# Minibinder mutations against a MarR family regulator

The target is a MarR family DNA-binding transcriptional regulator from Halobacteroidaceae.

Target sequence: MGCTVMEILEQTKDLDHLFKNISKFIILFTKKEAIELGLTVPRFKVLWLIDKLAPVNMTRLKEDAYMANSTLTVIVDALVADDLVKRHRDSADRRVVLLEVTKQGKEKLSQILELRQKFLQECLNKLKLDEQHKLIALLTPVLGYMEDYFESYD

Starting binder sequence: QKSSSALAFYVAQQYYDDALEESSSSGDLSEEEARELAIEAAEDAAFLLTIDGETVRKVYKFFRRLQ

Predicted starting complex, target first:
């Protein structure tokens, strides 16, 4: 006996809630770890971005910092004051000020990412190994179809 | 990477809609201010979910077009 139309609609609603709630807890956990290390979300984003682009000047940083309600300069000043970012002059053009992440800043970024991975590992380890393999096998094609759908947005 | 973009859009939409509804119903903010907070919520969600700059850029541009 196959599923009825009502059963399929209920399963889709349940999966919608499940995907959204799993993502919500990943977001919450990541935010909680950043806050415990003294980082607001905007500061975490800017710290991460500087680490990816470093050494980087403010003009270049502004091109990739999409911050609708925050000023980038205020956030960078706060990161410098907290010794998570440092400024220095470009040896080739001393009028240019460059930003780099400090050792302490890199340690905070690494800690957030490592704790997040540990959390995810602990959640998956509640499943038996064959259940983990089955979950991956079932979800992989679903994600693939979703990514194909969105590929044209850029 | 590319593997997380679709989920980020899916989730960011919920964060955008929830933030927009809450900001608009409060009566304290203009329509434009409410949309800016909703874009910020969607961006934050995408970043915290993926830790990926390309995904955040895509989400930002998508919700910015809605204005």
């Amino acid at each position: 006996m196959g599923c009825t139309v009502m059963e399929i609609l209920e399963q889709t609603k349940d999966l919608d809630h499940l995907f959204k709630n799993i993502s919500k807890f990943i977001i919450l956990f990541t935010k909680k770890e950043a806050i415990e290390l003294g980082l607001t979300v905007p500061r975490f984003k800017v710290l991460w971005l500087i680490d990816k682009l470093a050494p980087v000047n403010m003009t270049r940083l502004k091109e990739d910092a999409y911050m609708a309600n925050s000023t980038l300069t205020v956030i960078v000043d706060a990161l410098v004051a907290d010794d998570l970012v440092k400024r220095h002059r470009d040896s080739a053009d001393r009028r240019v000020v460059l930003l780099e992440v400090t050792k302490q800043g890199k340690e905070k970024l690494s800690q957030i990412l490592e704790l997040r991975q540990k959390f995810l590992q602990e959640c998956l380890n509640k499943l038996k190994l064959d259940e983990q393999h089955k979950l991956i096998a079932l979800l992989t094609p679903v994600l693939g179809y979703m990514e194909d759908y969105f590929e044209s947005y850029d | 990477q590319k593997s997380s973009s679709a989920l980020a859009f899916y989730v960011a939409q919920q964060y955008y809609d929830d933030a927009l509804e809450e900001s608009s119903s409060s009566g304290d903010l203009s329509e434009e201010e409410a949309r800016e907070l909703a874009i910020e919520a969607a961006e934050d969600a995408a970043f915290l979910l993926t830790i990926d700059g390309e995904t955040v850029r895509k989400v930002y541009k998508f919700f910015r077009r809605l204005q």

All structures and binding changes described here are computed predictions, not measurements.

## Trial 1: A6P+L7F+R57K

What does A6P+L7F+R57K do to the starting binder?

Result: It is predicted to be neutral, so the starting binder remains the parent sequence. In helix 1, Pro6 keeps alanine's contacts with target Met146, Glu147 and Phe150, while the larger Phe7 reaches target Phe19 and Met146. Lys57 in helix 3 meets target Tyr66 as arginine did.

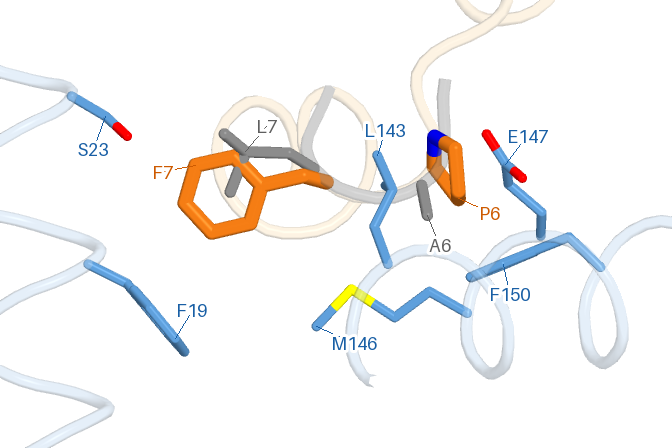
A6P and L7F near target Phe19, Met146 and Phe150, with old side chains gray, new ones orange and target residues blue. Dashes in these pictures mark polar contacts in a single prediction; the text follows the consensus of the predictions, so the two can differ.

## Trial 2: E40Q+L49M+I51V

How does E40Q+L49M+I51V fare?

Result: It is predicted to weaken binding and is dropped. In helix 2, Gln40 loses glutamate's hydrogen bond to target Asn69, and Met49 loses target Ile26. The shorter Val51, in the following loop, no longer reaches target Phe44. Any of these losses could contribute.

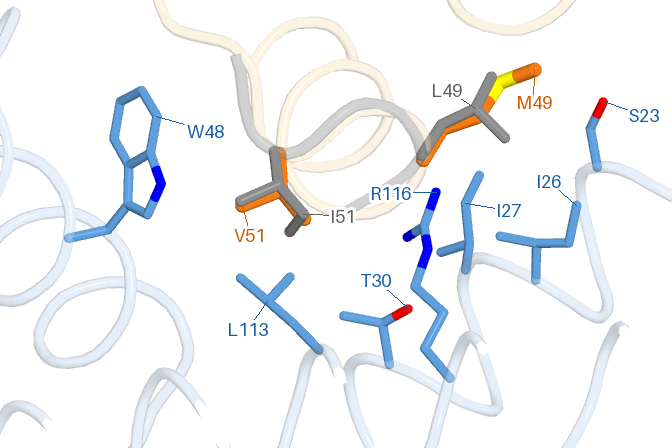
I51V and L49M near target Ile26, Trp48 and Leu113.

## Trial 3: K2I+V11I+Q14N+F62N

What follows from K2I+V11I+Q14N+F62N?

Result: Affinity is expected to stay about level, and the parent sequence stands. Ile11 adds target Lys20 to valine's contact with Ser23, and Asn14 still touches that lysine. Binder positions 2 and 62 hardly engage the target, which may explain their tolerance.

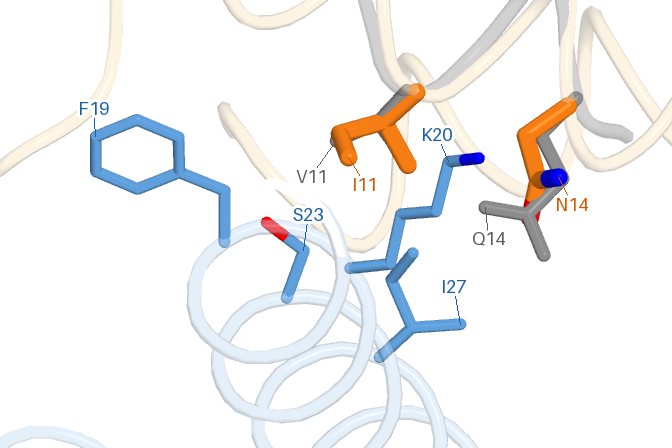
V11I and Q14N near target Lys20 and Ser23.

## Trial 4: S3Y+I51M+R57K

How does S3Y+I51M+R57K compare?

Result: The set is predicted to be harmless but is not adopted. Tyr3 gains target Leu143, while Met51 keeps target Phe44 and Leu113 but loses Trp48. Lys57 trades target Tyr66 for a place near the like-charged target Arg60. Gains and losses may cancel.

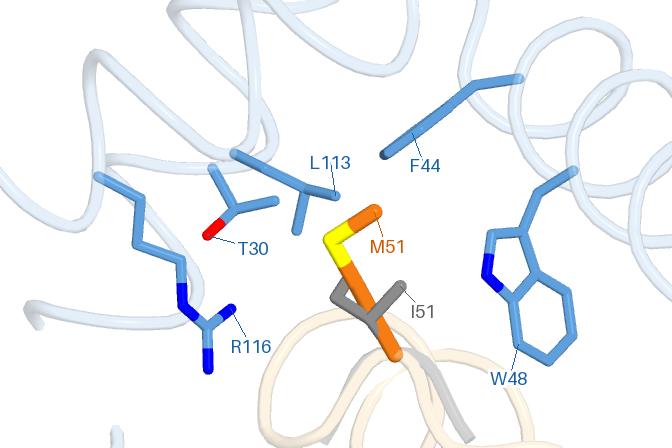
I51M near target Phe44, Trp48 and Leu113.

## Trial 5: F9I+V11M+F47V+L49M

What happens with F9I+V11M+F47V+L49M?

Result: It is predicted to destabilize the complex severely and is discarded. No reliable bound structure emerges to explain why. One suspect is F47V, since valine could hardly replace a ring lying against target Phe44, Lys45 and Trp48.

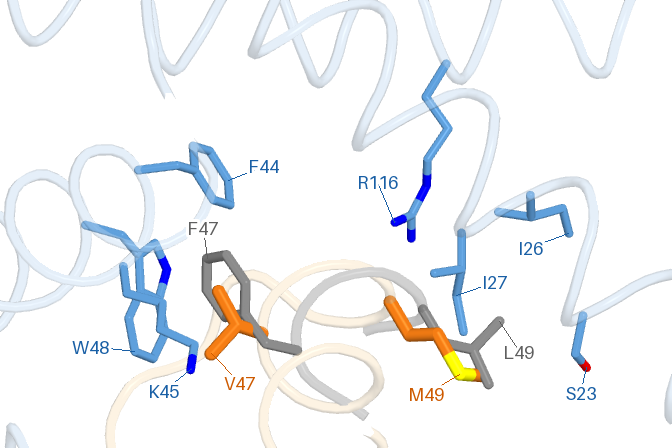
F47V and L49M near target Ile26, Phe44 and Trp48.

## Trial 6: Q14L+E40R+E54H+K58E

What is the effect of Q14L+E40R+E54H+K58E?

Result: It is expected to reduce affinity, so the parent sequence stays. Arg40 swaps the hydrogen bond to target Asn69 for one to the Tyr66 backbone and brings positive charge near target Lys45, a plausible repulsion. Leu14 retains target Lys20, and binder positions 54 and 58 make no lasting contact.

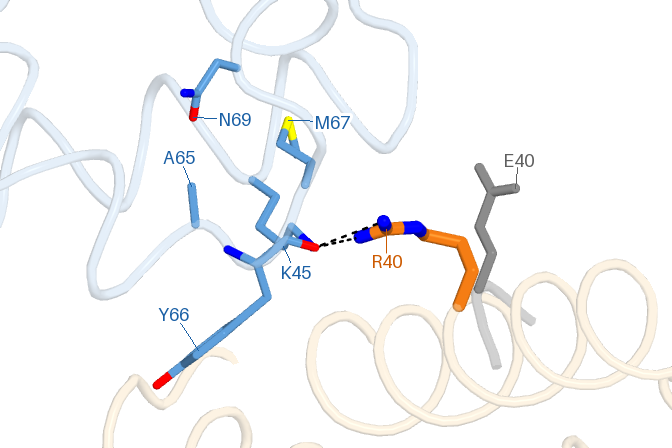
E40R near target Lys45, Tyr66 and Asn69.

## Trial 7: A6L+F9Y+R65Y

How does A6L+F9Y+R65Y fare?

Result: It is predicted to be deleterious and is set aside. Leu6 keeps alanine's partners, but Tyr9 loses target Phe150, perhaps because its hydroxyl suits that nonpolar contact poorly. Tyr65 gives up only a faint touch on target Tyr153.

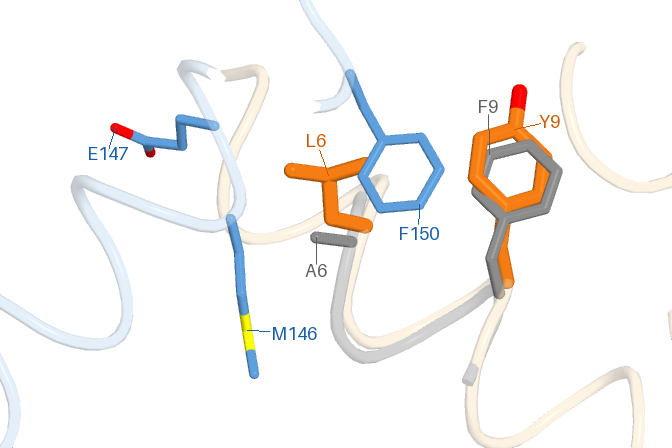
A6L and F9Y near target Met146, Glu147 and Phe150.

## Trial 8: A6P+L7F+F9I+E43Y

What does A6P+L7F+F9I+E43Y do?

Result: It is predicted to strengthen binding and becomes the parent sequence. Tyr43 replaces a salt bridge to target Lys45 with packing against that lysine, keeps target Tyr66 and hydrogen-bonds to the target's Ala65 backbone. Ile9 preserves the contact with target Phe150. Pro6 and Phe7 sit as in the neutral trial 1, so the gain may need F9I, E43Y or the whole combination.

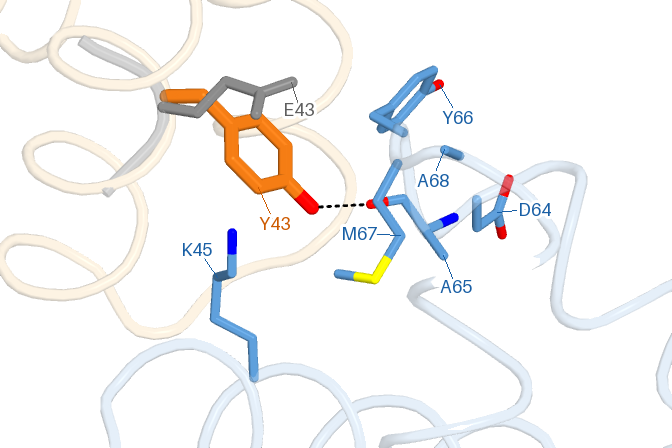
E43Y near target Lys45, Ala65 and Tyr66.

## Trial 9: Y15A+L48F+L49R+I51N

What follows from Y15A+L48F+L49R+I51N?

Result: It is predicted to be very harmful and is dropped. The complex cannot be modelled with confidence. The replaced residues covered a largely hydrophobic target surface including Ile26, Ile27, Phe44 and Trp48, which charged Arg49 and polar Asn51 probably suit badly.

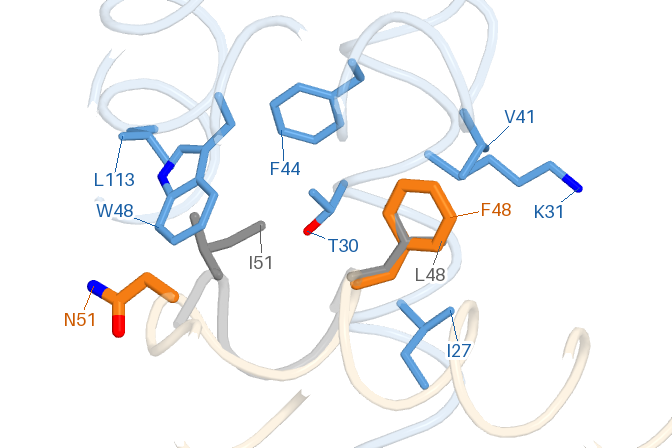
L48F and I51N laid onto the parent sequence's pose, near target Ile27, Phe44 and Trp48.

## Trial 10: P6A+Q14F+A34V+Y43A

How does P6A+Q14F+A34V+Y43A compare?

Result: It is predicted to be neutral, leaving the parent sequence unchanged. Ala6 keeps proline's contacts, and Val34 stays off the interface. Ala43 loses all of tyrosine's contacts, while Phe14 lies against target Lys20 and Lys24. Either Tyr43 is dispensable or gains elsewhere compensate.

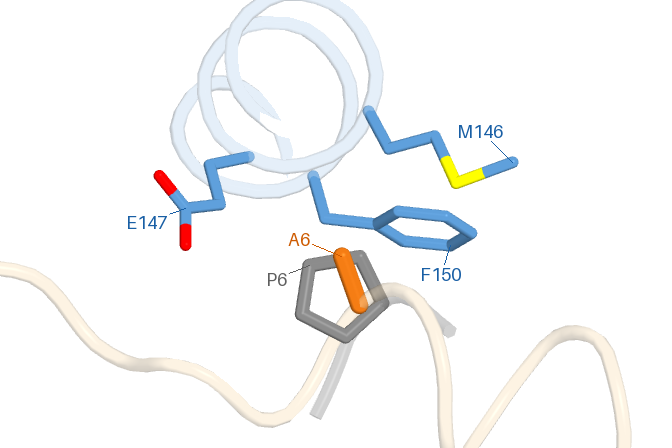
P6A near target Met146, Glu147 and Phe150.

## Trial 11: F7L+Q14I+L48F

What happens with F7L+Q14I+L48F?

Result: It is expected to reduce affinity sharply and is not kept. Leu7 loses target Phe19 and Met146, while Ile14 rests on target Lys20. Phe48 keeps leucine's partners, target Ile27, Thr30, Lys31, Val41 and Phe44. The ring may crowd that site, but the contacts do not explain so large a drop.

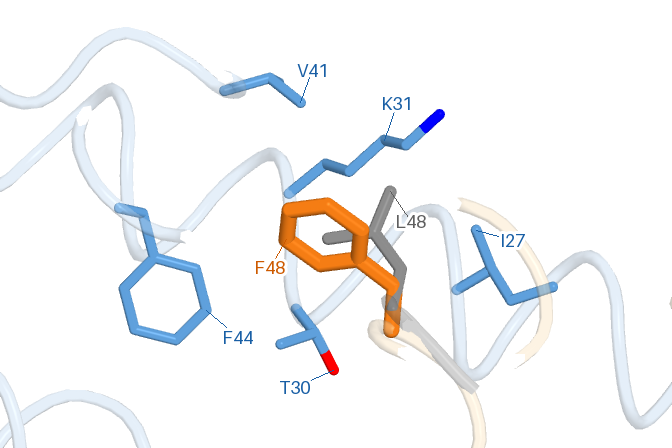
L48F near target Ile27, Thr30, Val41 and Phe44.

## Trial 12: Y10W+I51V+R65P

What is the effect of Y10W+I51V+R65P?

Result: It is predicted to destabilize the complex and is discarded. Trp10 still meets target Phe19 and Lys20 but loses tyrosine's hydrogen bond to Asp16. Val51 again falls short of target Phe44, and Pro65 could disturb the end of helix 3.

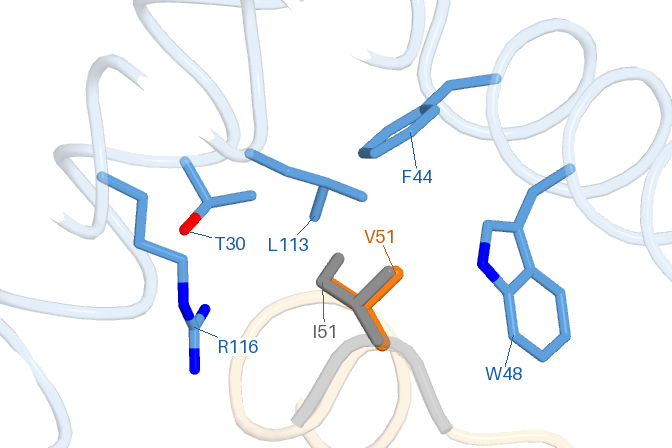
I51V near target Phe44, Trp48 and Leu113.

## Trial 13: F47H+D52P+R65K

How does F47H+D52P+R65K fare?

Result: It is predicted to weaken binding greatly, so the parent sequence stays. With no dependable pose, the cause is uncertain. His47 may be too polar for target Phe44 and Trp48, or Pro52 may reshape the loop holding binder Ile51.

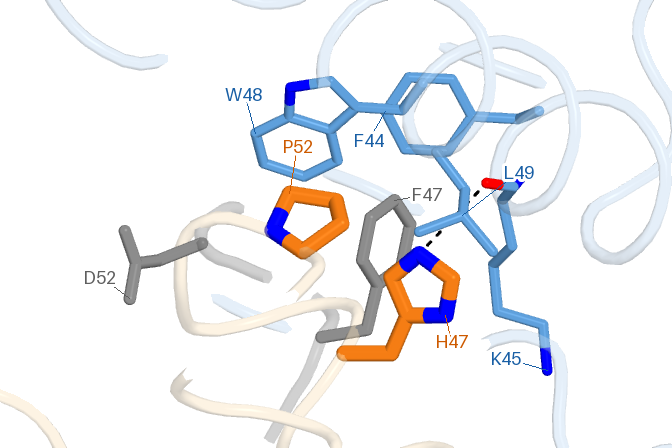
F47H and D52P near target Phe44, Lys45 and Trp48.

## Trial 14: Q13R+Q14P+Y43S

What does Q13R+Q14P+Y43S do?

Result: It is predicted to be beneficial and becomes the parent sequence. The new side chains' contacts do not explain this: Arg13 and Pro14 make no lasting ones, and Ser43 only grazes target Lys45. Elsewhere, binder Tyr10 adds a hydrogen bond to the target's Asp16 backbone and binder Ile51 reaches target Arg116, suggesting a subtle shift in fit.

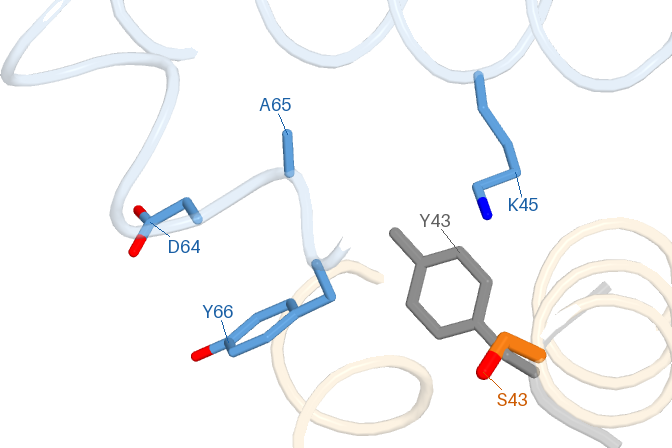
Y43S near target Lys45, Ala65 and Tyr66.

## Trial 15: K2R+P6Y+F7Y

How does K2R+P6Y+F7Y compare?

Result: It is predicted to be harmful and is set aside. Tyr7 adds hydrogen bonds to target Ser23 and the Phe19 backbone, but Tyr6 loses target Met146 and Glu147, perhaps through excess bulk. Binder Tyr10 also loses target Phe19, and Arg2 remains peripheral.

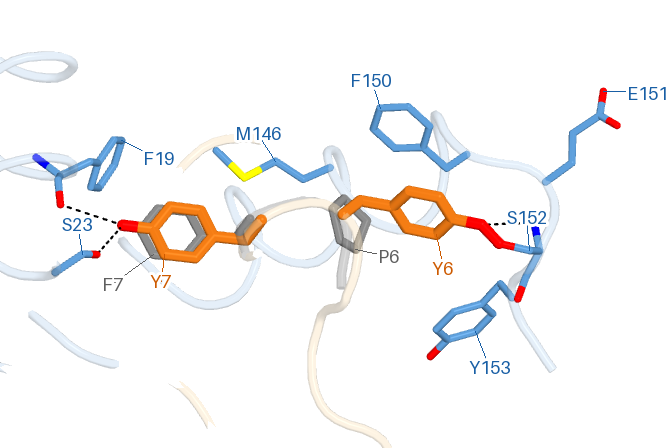
F7Y and P6Y near target Phe19, Ser23, Met146 and Phe150.

## Trial 16: S43A+F47L+L49T

What follows from S43A+F47L+L49T?

Result: It is predicted to be strongly deleterious and is dropped. Leu47 loses target Phe44, and Thr49 loses target Ser23, Ile26 and Ile27, keeping only its backbone hydrogen bond to Arg116. This thinner hydrophobic packing probably matters more than Ala43 losing a faint contact.

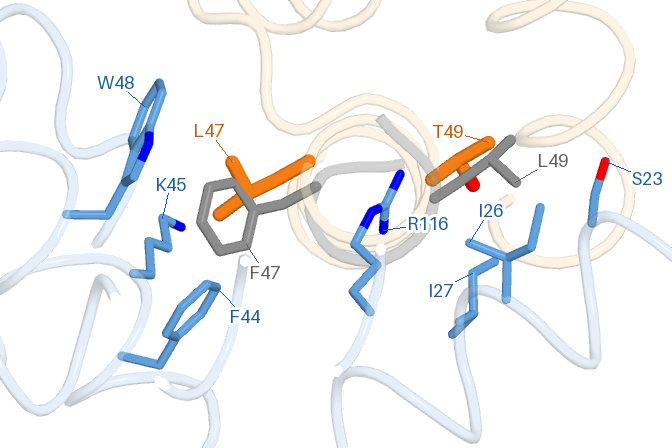
L49T and F47L near target Ile26, Ile27 and Phe44.

## Trial 17: L49N+T50V+I51F+Y60I

What happens with L49N+T50V+I51F+Y60I?

Result: It is predicted to destabilize the complex markedly and is not adopted. Asn49 hydrogen-bonds to target Ser23 but loses Ile26, placing an amide against a nonpolar surface. Phe51 adds target Thr30, possibly with crowding, as binder Leu48 loses target Lys31. Val50 and Ile60 keep their predecessors' contacts.

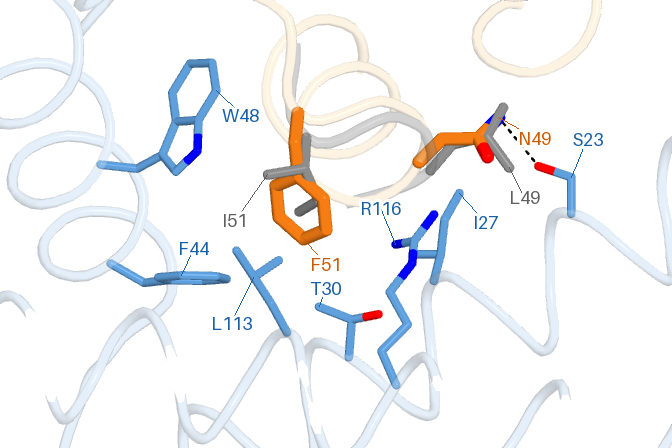
I51F and L49N near target Ser23, Thr30 and Phe44.

## Trial 18: P6R+Y10V+A45F

What is the effect of P6R+Y10V+A45F?

Result: It is expected to reduce affinity greatly and is discarded. Arg6 forms a salt bridge with target Asp154 but leaves Met146, and Phe45 settles against target Ile27. Val10 touches target Phe150 in place of Asp16, Phe19 and Lys20, and binder Phe7 also loses Phe19, suggesting that helix 1 loses an anchor.

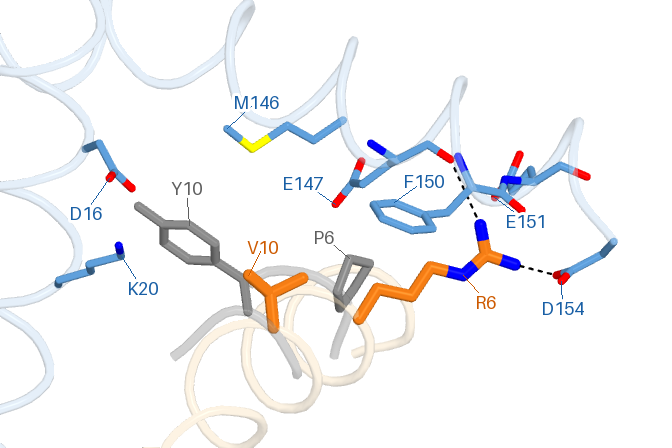
P6R and Y10V near target Asp16, Phe150 and Asp154.

## Trial 19: A45P+F47L+L48P

How does A45P+F47L+L48P fare?

Result: It is predicted to be severely harmful and is not kept. No credible bound arrangement is found. Two prolines probably disrupt helix 2, where Leu48 both filled a target pocket and offered its backbone to target Arg116.

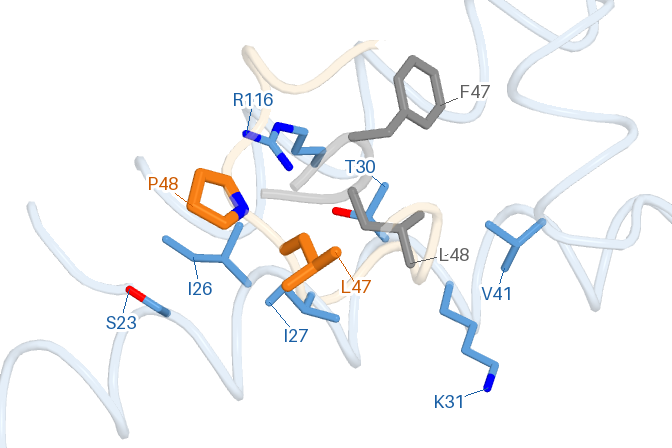
L48P and F47L laid onto the parent sequence's pose, near target Ile27, Val41 and Arg116.

## What the target wants from a binder

The best design comes from trial 14 and carries A6P+L7F+F9I+Q13R+Q14P+E43S relative to the start. It is predicted to bind far more strongly than the starting binder, with a confidently modelled interface.

Final binder sequence: QKSSSPFAIYVARPYYDDALEESSSSGDLSEEEARELAIEAASDAAFLLTIDGETVRKVYKFFRRLQ

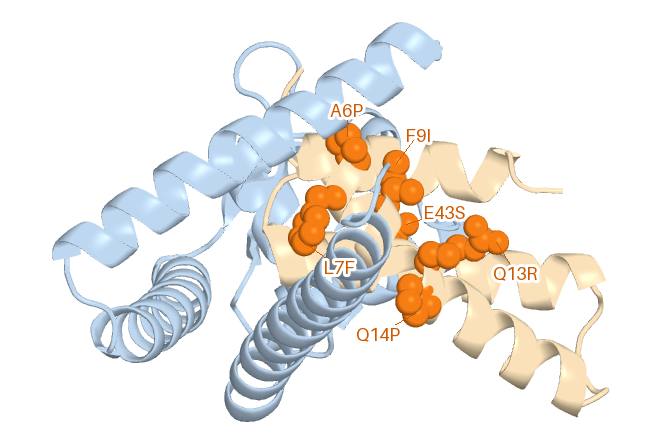
The final complex, with the target pale blue, the binder pale orange and side chains that differ from the start as orange spheres.

Because mutations came in groups, preferences at single positions are inferences. The predictions chiefly favor keeping the binder's hydrophobic cluster: Phe47 against target Phe44 and Trp48, Leu48 among target Ile27, Thr30 and Val41, and Leu49 against target Ile26 and Ile27. Both leucines also hydrogen-bond to target Arg116 through their backbones. Every variant altering these three positions is predicted to weaken binding. Position 51 favors a medium-sized nonpolar side chain, isoleucine or perhaps methionine, that reaches target Phe44.

In helix 1, the predictions favor compact proline or alanine at 6 and nonpolar isoleucine or phenylalanine at 9, both facing target Phe150. Phe7 adds packing with target Phe19 and Met146, and Tyr10 combines a ring with hydrogen bonding to target Asp16. Binder Asp44 pairs with target Lys45, and binder Arg57 and Tyr60 meet target Tyr66, though none is tested alone. Positions 14 and 43 accept varied side chains.

The predictions disfavor polar residues, size changes or prolines at positions 47 to 49, bulk at 6, and positive charge at 40 near target Lys45. New hydrogen bonds and salt bridges do not appear to repay lost hydrophobic packing.